Interviewer: How does the starting minibinder sit on its target, proteasome subunit alpha?

The target sequence is: MAFGPAAMGYDRAITIFSPDGSLYQVDYAFEAVKKGWTTLGVKTKAGVVLIGEKRKATQLLDVDSIEKVFILDDHVGCSFAGLASDGRILIDYARSQALQHRLIYDEPINIDYLTKLVSDVKQMYTQHGGVRPFGVALIIGGIDRGKTPKLLMTEPSGQFMPYYAVAIGQGGYTATEYFEKNYREDLNMQDTILLGIRALASTLKPGEKLAPSNIEVGFADVDSGMFRKMSFEERASILQKL

The starting binder is: MSSEEYRPYTRKALRLYHRLKRKLKRLSHTRALRRRHARLLARFRERIIRAVYSKDPEVWERVMRRLRAEL

In silico complex, binder last:
């Protein structure tokens, strides 16, 4: 993977004289996230939504077969930006931890705790110089016990934080600006989803439009407590309301 | 494994496992039996997790058969 200094933020790091793998590996991990397809999440009193962009880079790319928003357990999902192979490893790990918790305790895993477990794995790979860090940031969202919406993001470093709204990837900055101007905590579920879609739309170039094949939408409302993905028809329908 | 495939897989395993756990709890009249049953349940938890990771329907069905045999 070849990066120009500006594309990787190397403007400030160009004078790091050691090609020490640990420093460049951490920088590359963050840059892999920034280069990824935009993904975002929104939490309101009504629930949580995760939205991932899928771009048809070439005619031969089967975009419909690419999964961007993942179910981790009945009550929680995630999306990521960065290296897809790293994302799949962490999704498998998160799924296994959530399932193991249900096997042992017969209850859903707490979403903050699940996020911590994922972040701990990432932190371990940051601390050991013989292994590269995971090149992926994950947004994890769902409904905890007590009808409590949760939205968290974990970075390649293993740090994680809770958010009302969060966006990462190529359009992360622009979508974040949209959220800062437009976020309200008291939105109903449909308007929560529309806020996320409008934030994603704000990242497009003039003349570009979102199509149902270019997004995935997963959401959980507090009434159901179930994280599910929108069908193609549901995505087409909600996109008409932009 | 796609999210649509994953959810029904794990729901089936959870249902059978917790039926077994409840059965074994009712049968655990001595300290020795409680330990034996706890070890059996721990082995099934590990087998279920490994089967999900394998993404191999034959491995999955073998674990489900073993679970059902204990019920």
């Amino acid at each position: 993977m070849a990066f120009g200094p500006a594309a990787m933020g190397y403007d400030r790091a160009i004078t790091i004289f050691s090609p020490d793998g640990s420093l460049y590996q951490v920088d590359y991990a963050f840059e892999a996230v920034k280069k990824g397809w935009t993904t975002l999440g929104v939490k309101t009193k009504a629930g949580v939504v995760l939205i991932g962009e899928k771009r048809k880079a070439t005619q031969l790319l089967d975009v419909d077969s690419i999964e961007k928003v993942f179910i981790l357990d009945d009550h929680v999902g995630c999306s990521f930006a960065g290296l897809a192979s790293d994302g799949r490893i962490l999704i498998d790990y998160a799924r296994s931890q959530a399932l193991q918790h249900r096997l042992i305790y017969d209850e859903p895993i707490n979403i903050d705790y699940l996020t911590k477990l994922v972040s701990d794995v990432k932190q371990m790979y940051t601390q050991h110089g013989g292994v590269r860090p995971f090149g992926v940031a994950l947004i994890i969202g769902g409904i905890d016990r007590g009808k409590t919406p949760k939205l968290l993001m974990t970075e390649p470093s293993g740090q994680f934080m809770p958010y009302y709204a969060v966006a990462i990837g190529q359009g992360g900055y622009t979508a974040t600006e949209y959220f800062e101007k437009n976020y309200r905590e008291d939105l109903n579920m449909q308007d929560t989803i529309l806020l996320g879609i409008r934030a994603l739309a704000s990242t497009l170039k003039p003349g570009e439009k979102l199509a149902p094949s270019n997004i995935e939408v997963g959401f959980a409302d507090v009434d159901s407590g179930m994280f599910r993905k929108m069908s193609f028809e549901e995505r087409a329908s909600i996109l008409q309301k932009l | 494994m796609s999210s649509e495939e994953y959810r029904p897989y794990t729901r089936k395993a959870l249902r059978l496992y917790h039926r077994l756990k409840r059965k074994l709890k009712r049968l655990s009249h001595t300290r020795a039996l409680r330990r034996r049953h706890a070890r059996l349940l721990a082995r099934f938890r590990e087998r279920i997790i490994r089967a999900v990771y394998s993404k191999d329907p034959e491995v999955w069905e073998r674990v489900m058969r073993r679970l059902r045999a204990e019920l």

Designer: All structures and outcomes here are computed by a prediction model, not measured in an assay. The binder lays its first two helices against a target helix. Binder T10, L14, Y17, I48 and I49 cover a hydrophobic patch formed by target L99 and L103. Polar contacts flank it: binder S3 hydrogen-bonds to target E67, R95 and the I71 backbone, while binder R7 and K55 form salt bridges with target D74 and D92, respectively.

Interviewer: Each trial is compared with the parent sequence, the best design so far. What does Y53K do?

Designer: It is predicted to be neutral and is not kept. In helix 2, the tyrosine rests against target D92 and S96, whereas lysine only grazes S96. Binder V52 gains contact with target L99, which may compensate.

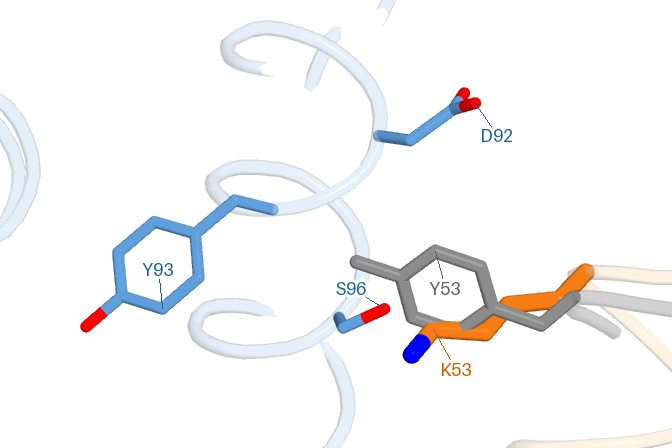
Y53K beside target D92, Y93 and S96, with the old side chain gray, the new one orange and target residues blue. Throughout, dashed lines are the polar contacts of just the one model drawn; only those that persist from model to model count as bonds in the text.

Interviewer: And S2N, in the opening loop?

Designer: It is predicted to boost binding and joins the parent sequence. Serine brushes target E67 and R95, asparagine only E67, and binder Y6 loses a hydrogen bond to the R95 backbone. These contacts don't explain the gain.

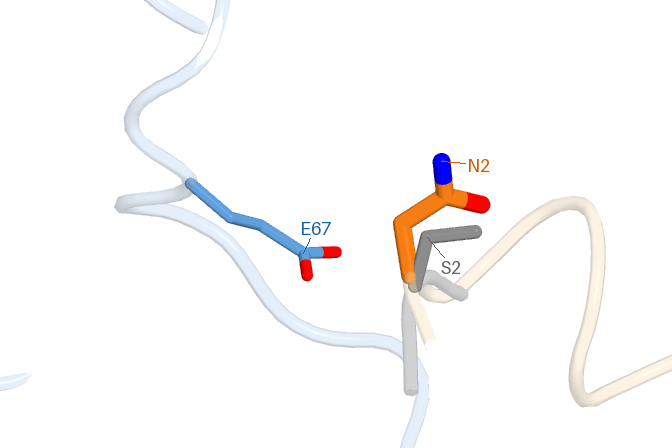
S2N beside target E67.

Interviewer: What about K25A+L33D+K55H?

Designer: Computed binding goes up, and all three mutations carry forward. Positions 25 and 33 have no lasting target contact before or after. At loop position 55, histidine trades the salt bridge with target D92 for a hydrogen bond and packing. Binder V52 gains contact with target R95, while binder K21 loses its bond to the target I104 backbone. The compact ring may suit D92, but no mutation can be credited individually.

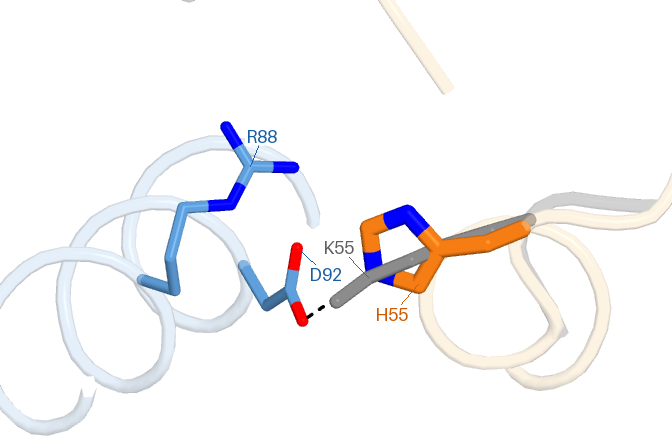
K55H beside target R88 and D92.

Interviewer: What happens with S3F+Y6R+R7K in helix 1?

Designer: The modelled interaction gets much weaker, so the parent sequence stays. Phenylalanine lies against target I71, L72 and R95 but loses serine's hydrogen bonds. Binder R6 gives up tyrosine's contact with R95. Binder K7 pairs with target D73 and D74 but lacks arginine's bonds to the D74 and F227 backbone. Losing this polar network plausibly hurts, though the three effects can't be separated.

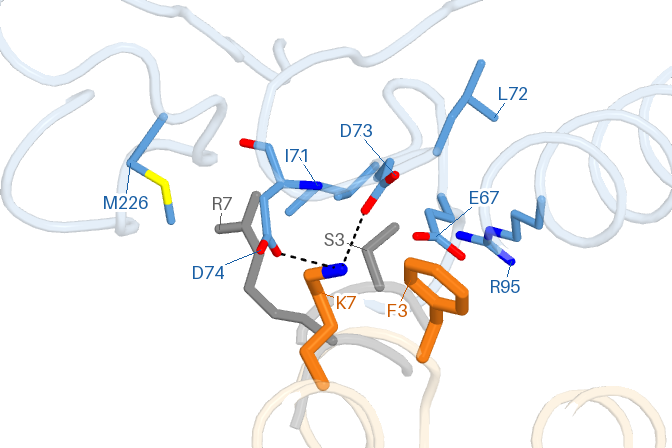
S3F and R7K among target E67, I71, D73, D74 and R95.

Interviewer: And E58R?

Designer: Computed binding is about the same, and the mutation is dropped. Neither side chain at this helix 3 position engages the target, probably why reversing the charge matters little.

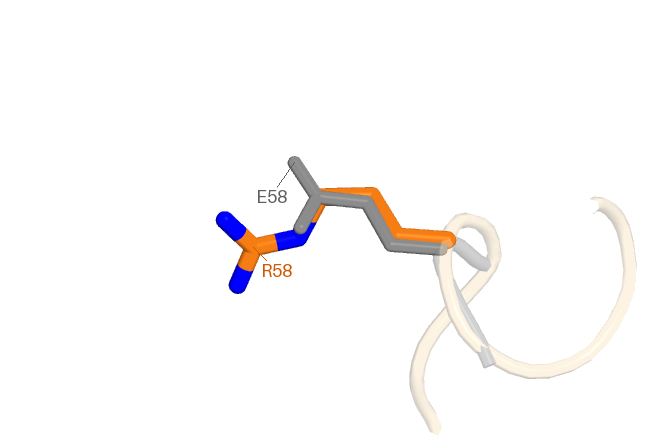
E58R, with no target residue close enough to draw.

Interviewer: How does L14V+R45M+I48V fare?

Designer: It is predicted to be neutral and is not retained. In helix 1, L14 touches target L99, R102 and L103, while the shorter valine reaches only R102. In helix 2, V48 still meets target L99 and L103, and M45 adds target Q100 and I104 to arginine's contact with L103. Packing gained on one helix may offset packing lost on the other.

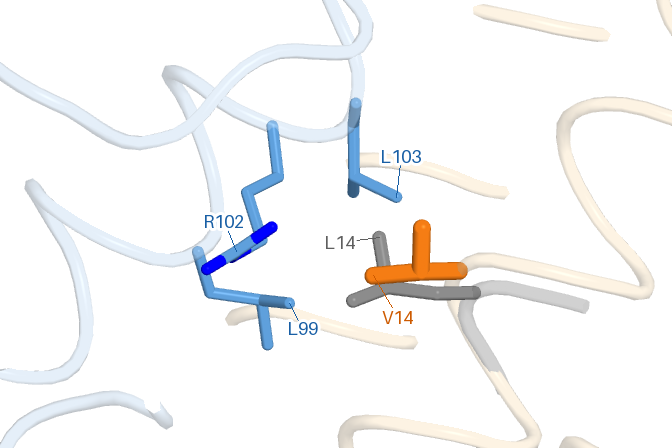
L14V beside target L99, R102 and L103.

Interviewer: What does A13V do?

Designer: The modelled interaction holds steady, so alanine stays. Neither residue makes lasting target contact from this spot in helix 1. Binder K21 regains its bond to the target I104 backbone, without evident benefit.

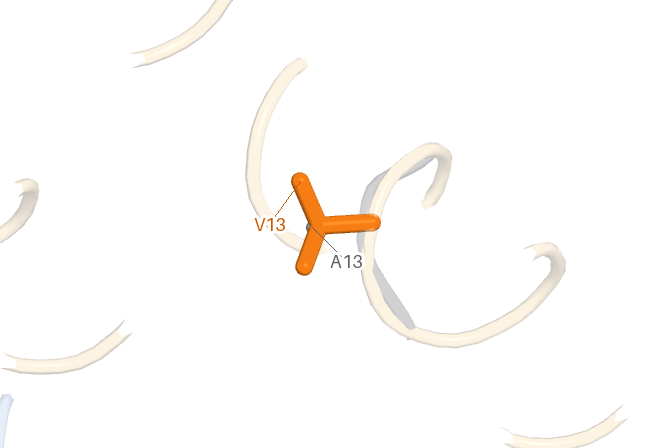
A13V, with no target residue within drawing range.

Interviewer: And R47K?

Designer: It is predicted to be neutral and is set aside. The swap preserves a positive charge in helix 2, and neither side chain settles against the target.

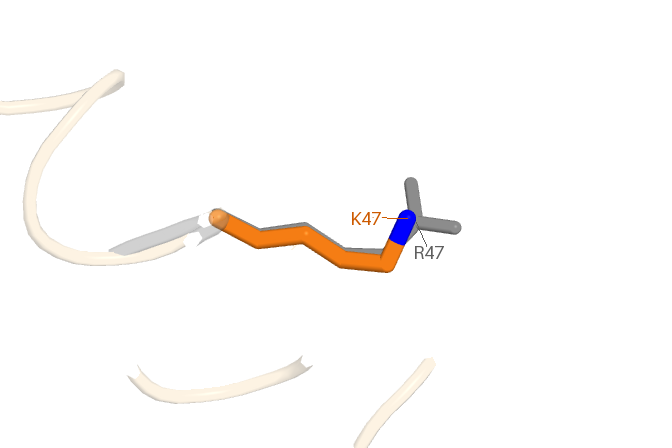
R47K, with no target residue near enough to show.

Interviewer: What about T10S?

Designer: Computed binding hardly moves, and threonine remains. Both residues touch target L99 from helix 1, suggesting that threonine's extra methyl group is dispensable.

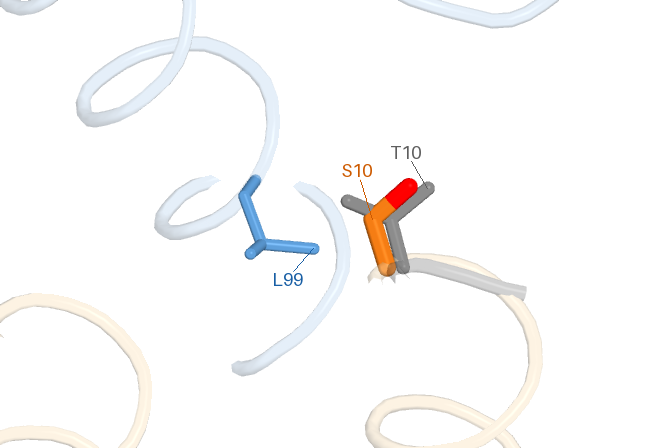
T10S beside target L99.

Interviewer: And M64A?

Designer: This is an equally good predicted binder, roughly, and the parent sequence stands. Neither methionine nor the much smaller alanine engages the target from helix 3.

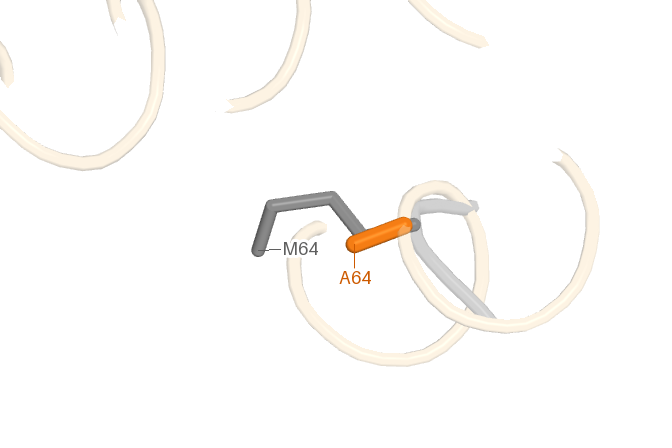
M64A, with no target residue close enough to appear.

Interviewer: What comes of Y6H+L14F+I48N?

Designer: It is predicted to be strongly deleterious and is discarded. In the parent sequence, Y6 leans on target R95, while L14 and I48 both cover target L99 and L103. The variant can't be placed reliably, so its contacts are unknown. Polar asparagine may suit those leucines poorly, or phenylalanine may crowd them, but that is conjecture.

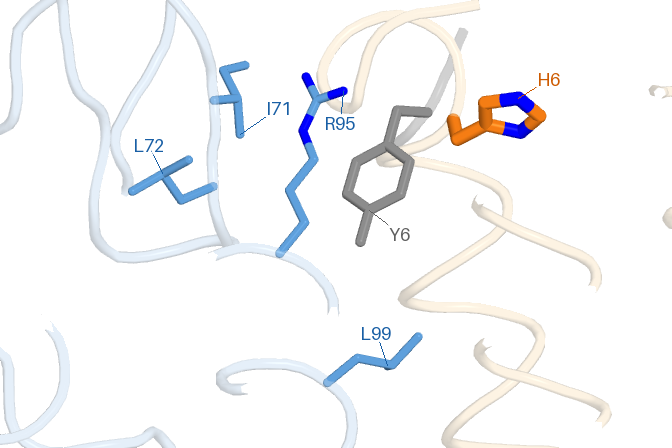
Y6H, with the variant laid onto the parent sequence's pose, near target I71, L72, R95 and L99.

Interviewer: What about Y6E alone?

Designer: It is predicted to be neutral and is not adopted. Glutamate replaces tyrosine's packing against target R95 with a salt bridge. Binder M1 and S3 lose their hydrogen bonds to that arginine, so the new charge pair may merely replace other interactions.

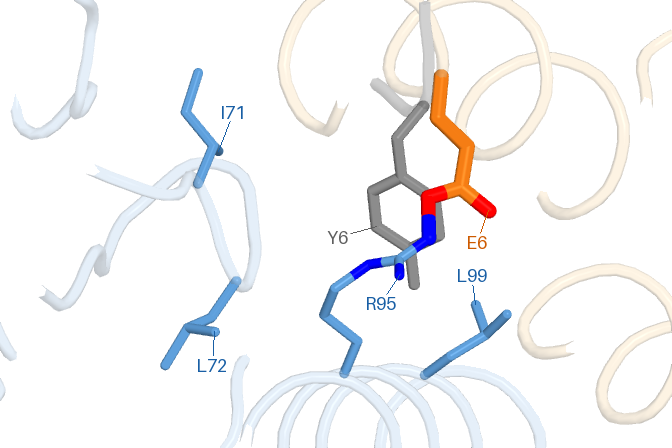
Y6E near target I71, L72, R95 and L99.

Interviewer: And E4D+H18F+R45I?

Designer: Computed binding stays level, and none carries forward. Binder E4 only skims target I71 and K229, and the shorter aspartate makes no lasting contact. In helix 1, F18 loses histidine's hydrogen bond to the target R102 backbone but lies against R102, L103 and D106. Binder I45 meets L103 as arginine does. Ring packing may make up for the missing bond.

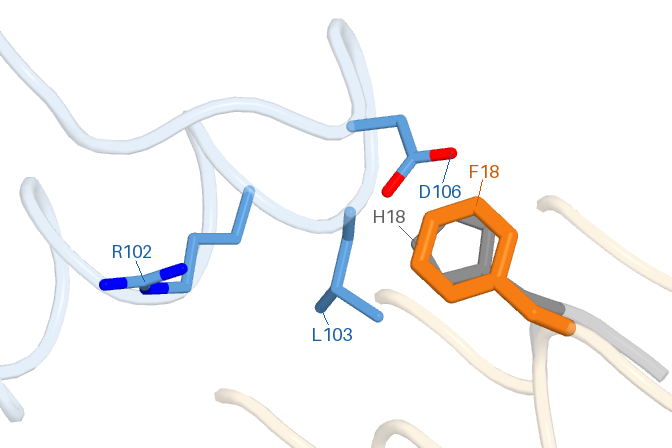
H18F beside target R102, L103 and D106.

Interviewer: How does Y6Q+Y17M+Y53F turn out?

Designer: It is a far poorer predicted binder, so the tyrosines stay. Binder Q6 scarcely reaches target R95, while M17 keeps contact with target L103. Binder F53 still touches target S96 but, lacking the hydroxyl, loses the parent sequence's hydrogen bond to it, along with contact with D92. Binder M1, R7 and H18 also lose hydrogen bonds. The cost may be cumulative.

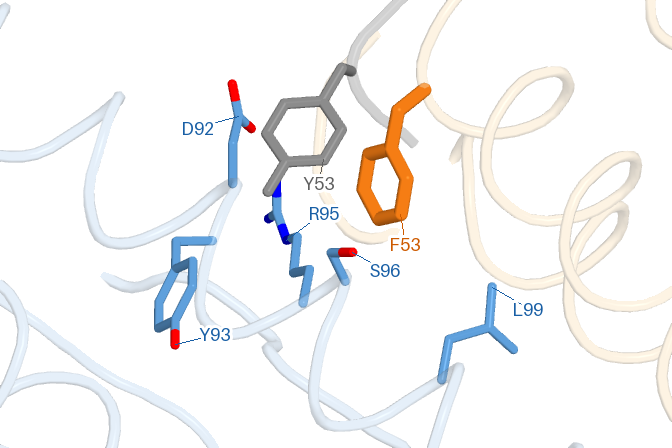
Y53F among target D92, Y93, R95, S96 and L99.

Interviewer: And Y6W+L14D+R45F?

Designer: It is predicted to diminish binding sharply and is not kept. Binder W6 still rests on target R95, and F45 extends from target L103 to Q100 and I104. Binder D14, however, loses target L99 and L103 and puts a negative charge near target D106. Binder I49 also loses its packing, and Y53 its hydrogen bond, with target S96. Valine at 14 loses the same leucine contacts in a neutral trial, so the charge is a plausible culprit, though it isn't tested alone.

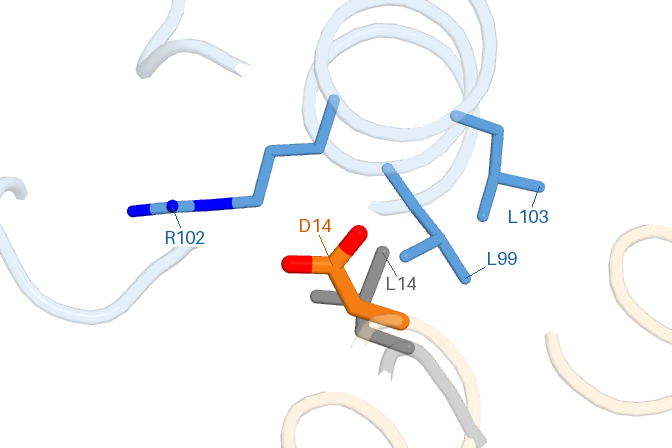
L14D beside target L99, R102 and L103.

Interviewer: Which design comes out best overall?

Designer: The one carrying S2N+K25A+L33D+K55H, a far better predicted binder than the start, with a confidently modelled interface.

Its sequence is: MNSEEYRPYTRKALRLYHRLKRKLARLSHTRADRRRHARLLARFRERIIRAVYSHDPEVWERVMRRLRAEL

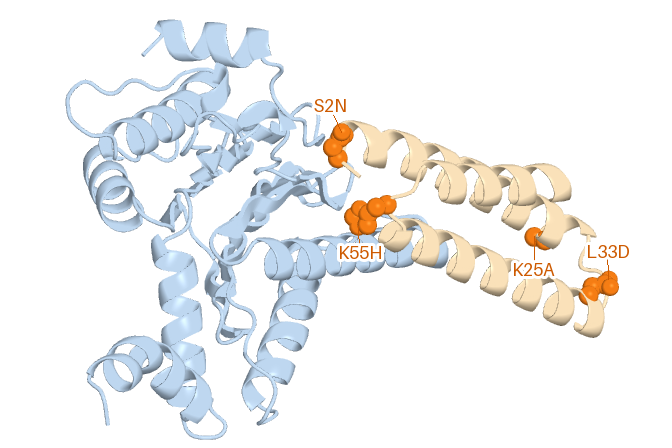
The final complex, with the target pale blue, the binder pale orange and side chains that differ from the start as orange spheres.

Interviewer: So what does this target want from a binder?

Designer: The predictions favor hydrophobic cover for target L99 and L103, supplied by binder L14, Y17, I48 and I49, with polar contacts around it. On one side, small, hydrogen-bonding S3 meets target E67, I71 and R95, and the long, positive R7 reaches target D74 and F227. On the other, the polar rings of binder Y53 and H55 bond to target S96 and D92. Binder position 10 accepts serine, and positions 18 and 45 tolerate hydrophobic replacements in the combinations tried.

They disfavor combinations that strip hydrogen bonds from binder positions 3, 7 or 53, put an acid at 14, or make 48 polar. Every large loss also changes binder Y6, yet Y6E alone is predicted to be neutral, so tyrosine there seems a safe choice rather than a requirement. Those losses all come from grouped mutations, so each individual warning remains an inference.